The target is a ribosomal protein/NADH dehydrogenase domain-containing protein from Hypocreales.

Target sequence: MSAKFAFAKSLKEVRFLFCQTSEQSAAVRSFLTKQYPAIKQANPNTPILLREAAGTLPKVYARFDFGTEKSQSLEGLSDKQIEDTVSGLVTKA

Starting nanobody, numbered sequentially along the chain: QVQLVETGGGLVQPGGSLRLSCAASGFFLLIYEMGWARQVPGKGLEWVSRIDNDDNAKYQDSVKGRFTISRDNAKSTVYLQMNSLKPEDTAVYYCAKGNRYRPGEVDLWGQGTQVTVSS

The two are predicted to dock like this:
Amino acid sequence: MSAKFAFAKSLKEVRFLFCQTSEQSAAVRSFLTKQYPAIKQANPNTPILLREAAGTLPKVYARFDFGTEKSQSLEGLSDKQIEDTVSGLVTKA
Amino acid sequence: QVQLVETGGGLVQPGGSLRLSCAASGFFLLIYEMGWARQVPGKGLEWVSRIDNDDNAKYQDSVKGRFTISRDNAKSTVYLQMNSLKPEDTAVYYCAKGNRYRPGEVDLWGQGTQVTVSS
């Protein structure tokens, strides 16, 4: 897999929040369907938590060293925009 | 509505092959462990194969090397490719959706598809 999803060394955990069935989460589900296996294989020791809840809007969280946490809403984003957003979040310290 | 629908069963001669499909709806397949179990006539239900959400597959010893479990998350479908079939593989085959929080526990069973291996 390319370095696009090579996690920053300081990254401790990634969490995706989404709904299993809603249209608002369709793009996040599509992104995960296409990319999750490769991202996990490239970063086998970093937890990637896939958290569903009915009706929730899609969001991604990255937790770093020293309790620092960053997050980004994924609402309204296309597959490509989600890919870029997630890549930016997880590859930067 | 959460559903599992198995297809692909039938009558086949020993040494033959079948591919079972399990169409899943109402949930996001990628995040679940999925599996196949079978009800052999006169016996209880036994596990055949399972595949976790990272695509690691496990098999009961009697089917290793002959059966292959796989999934296509984009099509929301789980497969069981059955090769080198034997009369003892005759059973009703059920697709199973795993529980996210209790490993090994099944949330939902399909209705089953009959596989008959006979000369």

Every structure and effect described here is a computational prediction, not a measurement.

What does glycine in place of Phe27, in the binder's CDR1 loop, do to the starting design, our first parent?

Result: The modelled interface deteriorates sharply, and the parent stays. Phe27 only grazes target Gln20, yet the mutant cannot be placed reliably. The ring may support the loop's shape in a way that flexible glycine cannot.

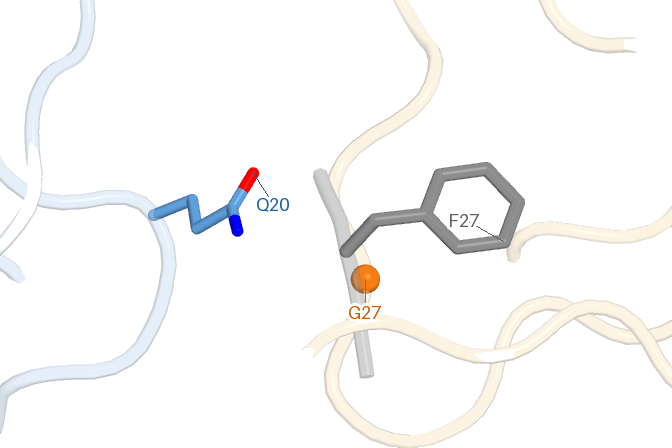
Glycine in place of Phe27 near target Gln20, with the old side chain gray, the new one orange and target residues blue. Only one of the repeated predictions is pictured each time, with dashes for its possible hydrogen bonds; a bond that most other predictions lack is treated as absent in the text.

What about serine in place of Asn99, in CDR3?

Result: Predicted binding is essentially unchanged, and Asn99 is kept. Neither small polar residue makes a lasting contact with the target.

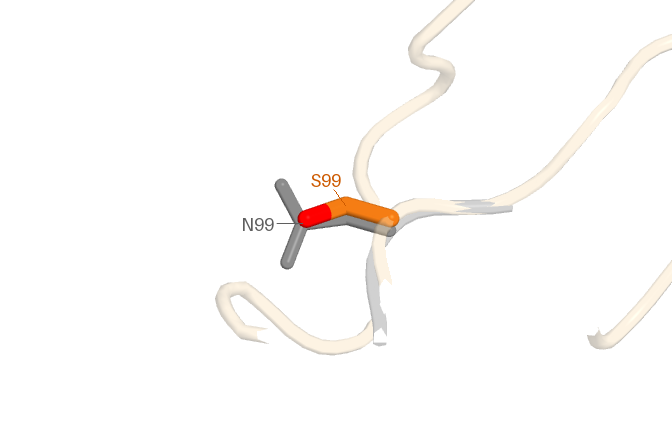
Serine in place of Asn99, with no target residue near enough to draw.

How does tyrosine in place of Asp54, in CDR2, fare?

Result: The mutant is predicted to bind more weakly and is dropped. Like aspartate, tyrosine hydrogen-bonds to target Tyr36, and it also packs against that residue and target Lys40, so the contacts do not explain the loss.

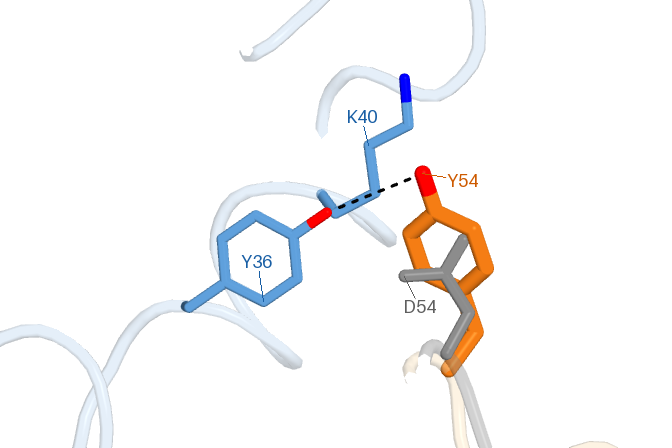
Tyrosine in place of Asp54, with target Tyr36 and Lys40.

What happens with glutamate in place of Phe28, leucine in place of Ile31 and valine in place of Arg100?

Result: The modelled interface deteriorates greatly, leaving no dependable binding position. In the parent, which stays, Phe28 lies against target Phe18, Gln20, Arg29 and Leu32, and Ile31 against target Gln20, Leu50 and Glu52. Binder Arg100 hydrogen-bonds to the backbone of target Leu50. A charge in Phe28's partly greasy site is plausibly costly, though any of the changes could contribute.

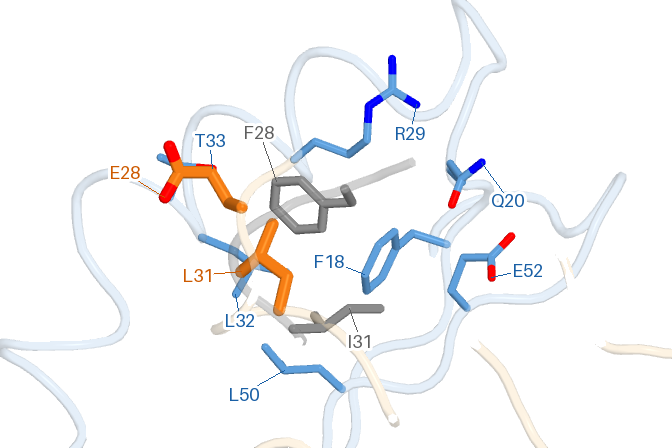
Leucine in place of Ile31 and glutamate in place of Phe28, with target residues including Phe18, Gln20 and Leu50.

What follows from phenylalanine in place of Leu29, alanine in place of Ile31 and asparagine in place of binder Asp52?

Result: This mutant is predicted to bind far more weakly and is set aside, its placement uncertain. Of the replaced residues, only Ile31 steadily touches the target. Alanine may be too short to fill its space, but that change is not tested alone.

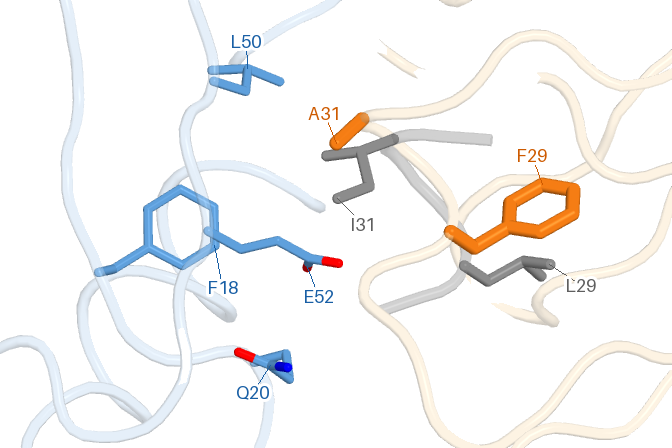
Alanine in place of Ile31 and phenylalanine in place of Leu29, with target Phe18, Gln20, Leu50 and Glu52.

How about glutamine in place of Phe27, valine in place of Leu30 and threonine in place of Asp54?

Result: The modelled interface deteriorates severely, so the parent stands. Its Leu30 rests on target Tyr36, to which its Asp54 hydrogen-bonds, whereas the mutant finds no clear position. Disturbing those contacts, or losing the ring at binder position 27, could be responsible.

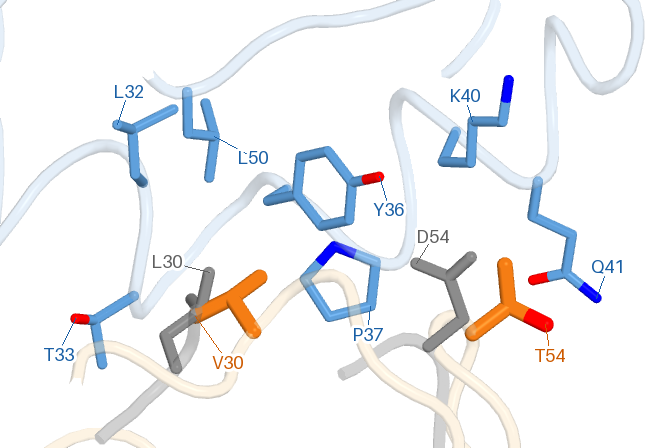
Valine in place of Leu30 and threonine in place of Asp54, with target residues including Leu32, Tyr36 and Lys40.

What does isoleucine in place of Asn53, in CDR2, do?

Result: The modelled interface improves, and this mutant becomes the parent. Asparagine brushes target Tyr36, while isoleucine lightly touches both Tyr36 and Leu50. A nonpolar side chain probably suits these aromatic and aliphatic neighbours better.

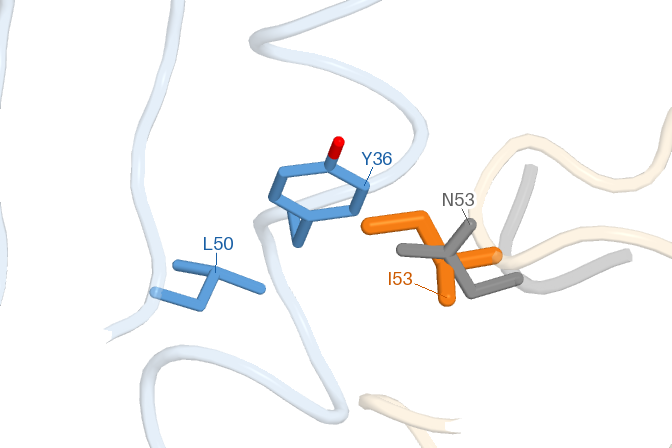
Isoleucine in place of Asn53, with target Tyr36 and Leu50.

What comes of histidine in place of Phe28, tyrosine in place of Ile31 and asparagine in place of Tyr32?

Result: The mutant is predicted to bind much more weakly and is discarded, with no trustworthy arrangement on the target. All three parent residues pack around target Gln20, with hydrogen bonds from Tyr32 and the Phe28 backbone. Altering their size and polarity together likely spoils that fit.

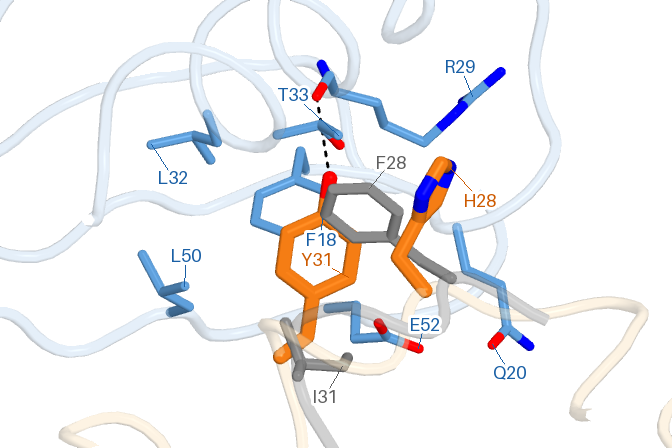
Tyrosine in place of Ile31 and histidine in place of Phe28, with target residues including Phe18, Gln20 and Glu52.

And threonine in place of Tyr32 alone?

Result: The modelled interface deteriorates, so Tyr32 stays. Its hydrogen bond and packing with target Gln20 both disappear. Threonine also carries a hydroxyl but presumably lacks the reach.

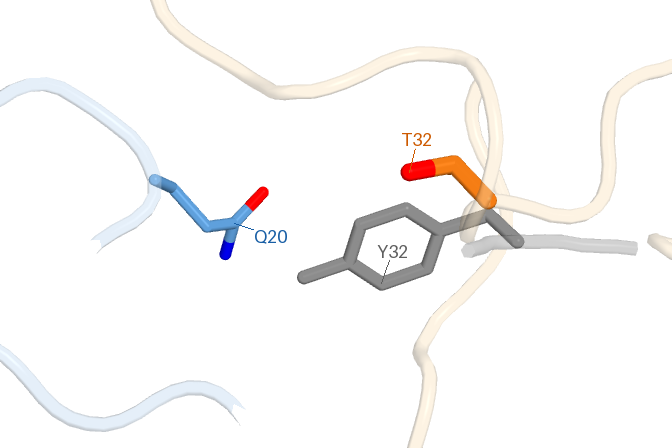
Threonine in place of Tyr32, with target Gln20.

What is the effect of isoleucine in place of Tyr32, leucine in place of Arg100 and asparagine in place of Tyr101?

Result: Far weaker binding is predicted, and none of the changes is kept. The parent's Arg100 bonds to the target backbone and its Tyr101 skims target Glu52, but the mutant's contacts are uncertain. Isoleucine cannot reproduce tyrosine's hydrogen bond to target Gln20, which may be part of the cost.

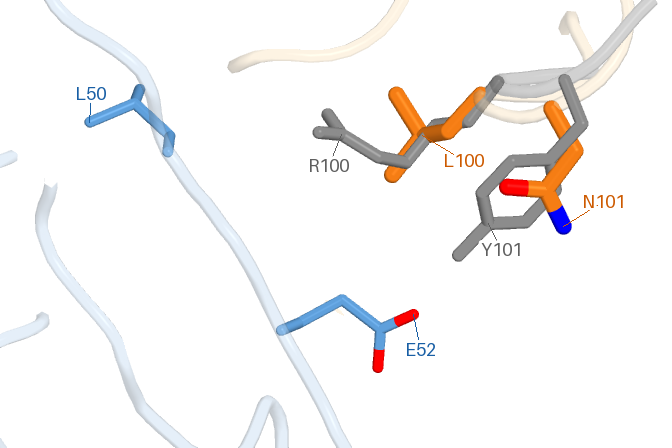
Leucine in place of Arg100 and asparagine in place of Tyr101, overlaid on the parent's pose, with target Leu50 and Glu52.

How does the binder respond to asparagine in place of Gly26, asparagine in place of Tyr32 and phenylalanine in place of Ile53?

Result: The modelled interface deteriorates heavily, with no settled binding position, and the parent remains. Its Gly26 only brushes target Thr21, and its Ile53 contacts are similarly light. Losing Tyr32 is a reasonable suspect, though the other changes may add to the damage.

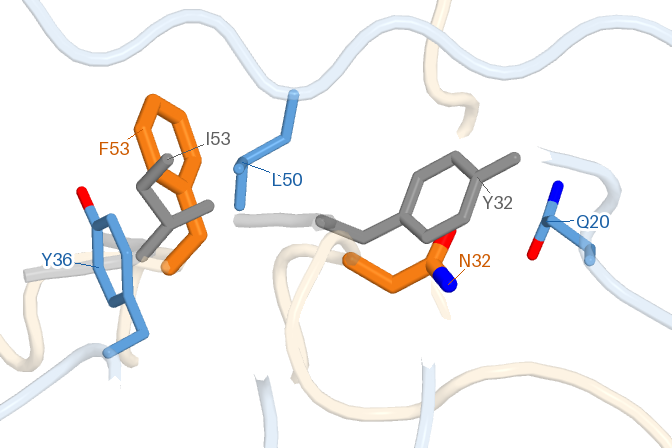
Asparagine in place of Tyr32 and phenylalanine in place of Ile53, with target Gln20, Tyr36 and Leu50.

What happens with leucine in place of Asp55, leucine in place of Arg100 and threonine in place of Glu105?

Result: The mutant is predicted to bind more tightly, and all three changes carry forward. Binder position 100 trades its hydrogen bond to the target Leu50 backbone for packing against target Glu52, and binder Ile53 now settles onto target Tyr36. Positions 55 and 105 make no steady contact before or after, although removing their negative charges could matter. No single change can take the credit.

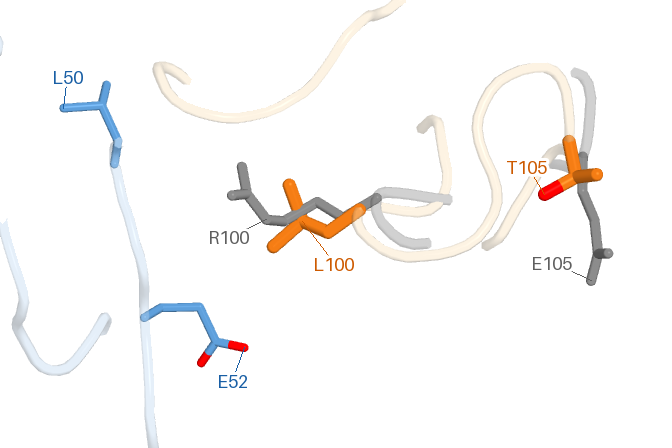
Leucine in place of Arg100 and threonine in place of Glu105, with target Leu50 and Glu52.

What about tyrosine in place of Leu30, lysine in place of Tyr32 and phenylalanine in place of Tyr101?

Result: The modelled interface deteriorates sharply, and the mutant, which has no reliable placement, is dropped. In the parent, Tyr32 hydrogen-bonds to target Gln20 and Tyr101 now does so to target Glu52. Both bonds may be lost, as neither replacement has a hydroxyl. A ring at position 30 might also crowd target Leu32, Thr33, Tyr36 and Leu50, which leucine touches lightly.

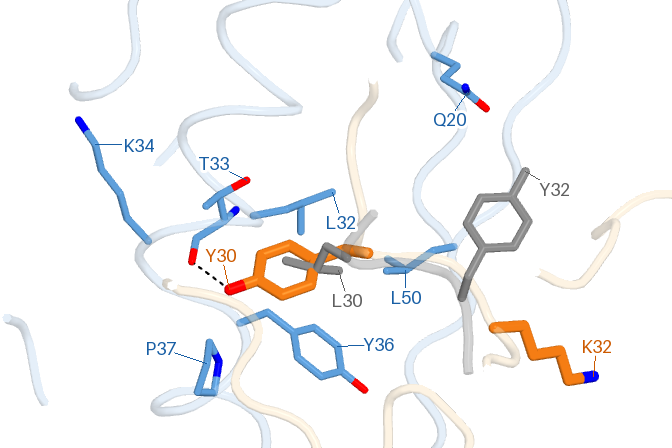
Tyrosine in place of Leu30 and lysine in place of Tyr32, with target residues including Gln20, Leu32 and Tyr36.

What follows from tyrosine in place of Phe27, phenylalanine in place of Leu29 and threonine in place of Ala57?

Result: The modelled interface improves, making this the new parent. None of the new residues steadily touches the target, but nearby contacts shift. Binder Leu30 gains packing against target Leu32 and Tyr36. Binder Phe28 loses target Leu32 and its backbone bond to target Gln20, and binder Ile31 loses a contact with target Phe18. CDR1 may have resettled, though this mixed exchange does not clearly explain the gain.

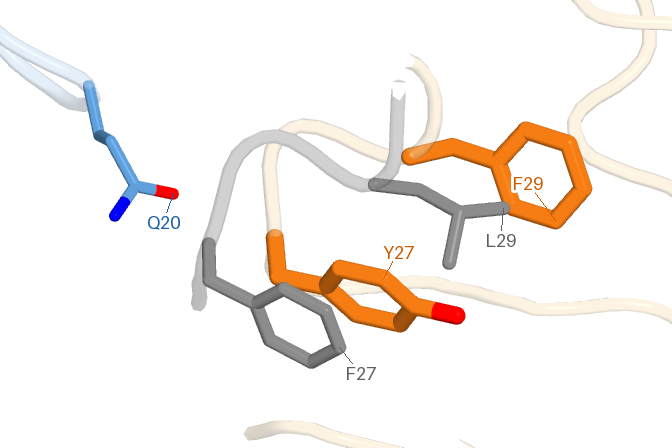
Tyrosine in place of Phe27 and phenylalanine in place of Leu29, with target Gln20.

How do aspartate in place of Phe28, serine in place of Tyr32 and glutamine in place of Asp54 fare?

Result: This mutant is predicted to bind far more weakly and is not kept. No convincing complex emerges, perhaps because small polar residues cannot replace two rings around target Gln20. Binder Asp54's hydrogen bond to target Tyr36 and packing on target Tyr36 and Lys40 are also at stake.

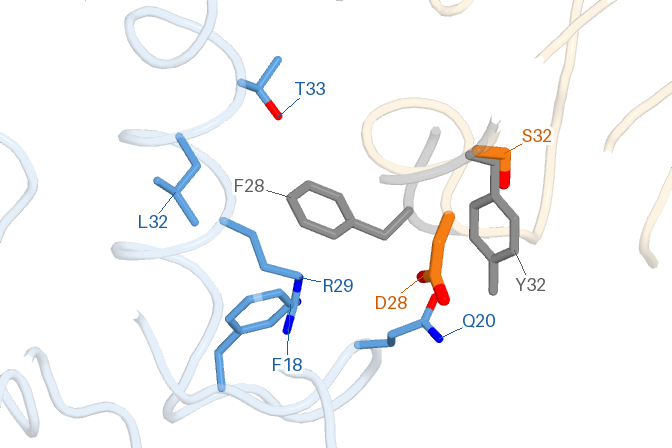
Aspartate in place of Phe28 and serine in place of Tyr32, overlaid on the parent's pose, with target residues including Phe18, Gln20 and Arg29.

What comes of alanine in place of Ile31, arginine in place of Leu100 and glutamine in place of Thr105?

Result: The modelled interface deteriorates greatly, its geometry uncertain, and the parent stays. Binder Ile31 and Leu100 both lean on target Glu52, while Thr105 has no lasting contact. Earlier parents accommodate Arg100, so suspicion falls on the shortened side chain at 31, without proof.

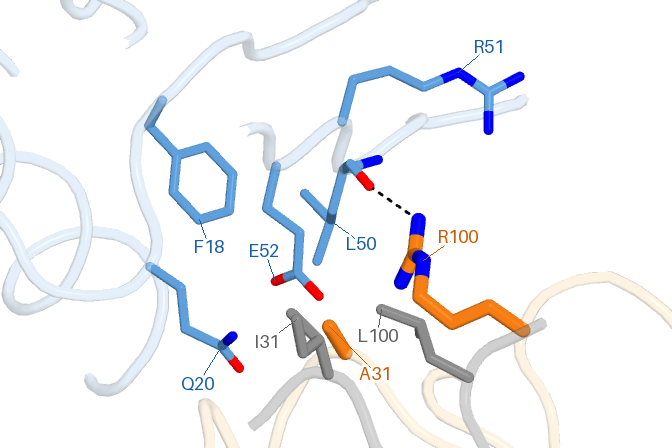
Arginine in place of Leu100 and alanine in place of Ile31, with target residues including Gln20, Leu50 and Glu52.

The best design carries Tyr27, Phe29, Ile53, Leu55, Thr57, Leu100 and Thr105. It has a confidently modelled interface and is predicted to bind far more tightly than the starting nanobody.

Final sequence: QVQLVETGGGLVQPGGSLRLSCAASGYFFLIYEMGWARQVPGKGLEWVSRIDIDLNTKYQDSVKGRFTISRDNAKSTVYLQMNSLKPEDTAVYYCAKGNLYRPGTVDLWGQGTQVTVSS

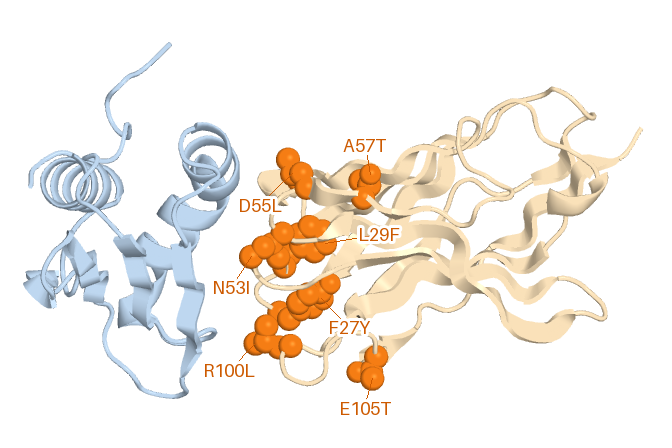
The final complex, with the target pale blue, the binder pale orange and side chains that differ from the start as orange spheres.

Against this target, the predictions favor a largely hydrophobic CDR1. That means an aromatic ring at binder position 28 against target Phe18, Gln20 and Arg29, leucine at 30 against target Leu32 and Tyr36, isoleucine at 31 against target Gln20, Leu50 and Glu52, and tyrosine at 32 to hydrogen-bond with target Gln20. Of these four, only position 32 is tested alone.

Around target Tyr36, they favor nonpolar isoleucine at binder position 53 and compact, hydrogen-bonding aspartate at 54. At target Glu52, the best design packs with Leu100 and hydrogen-bonds with Tyr101, though the evidence comes from combined changes.

The predictions argue against glycine at binder position 27, tyrosine at 54 and replacing Tyr32. Less directly, they discourage polar or charged residues at 28 and reshaping the side chain at 31.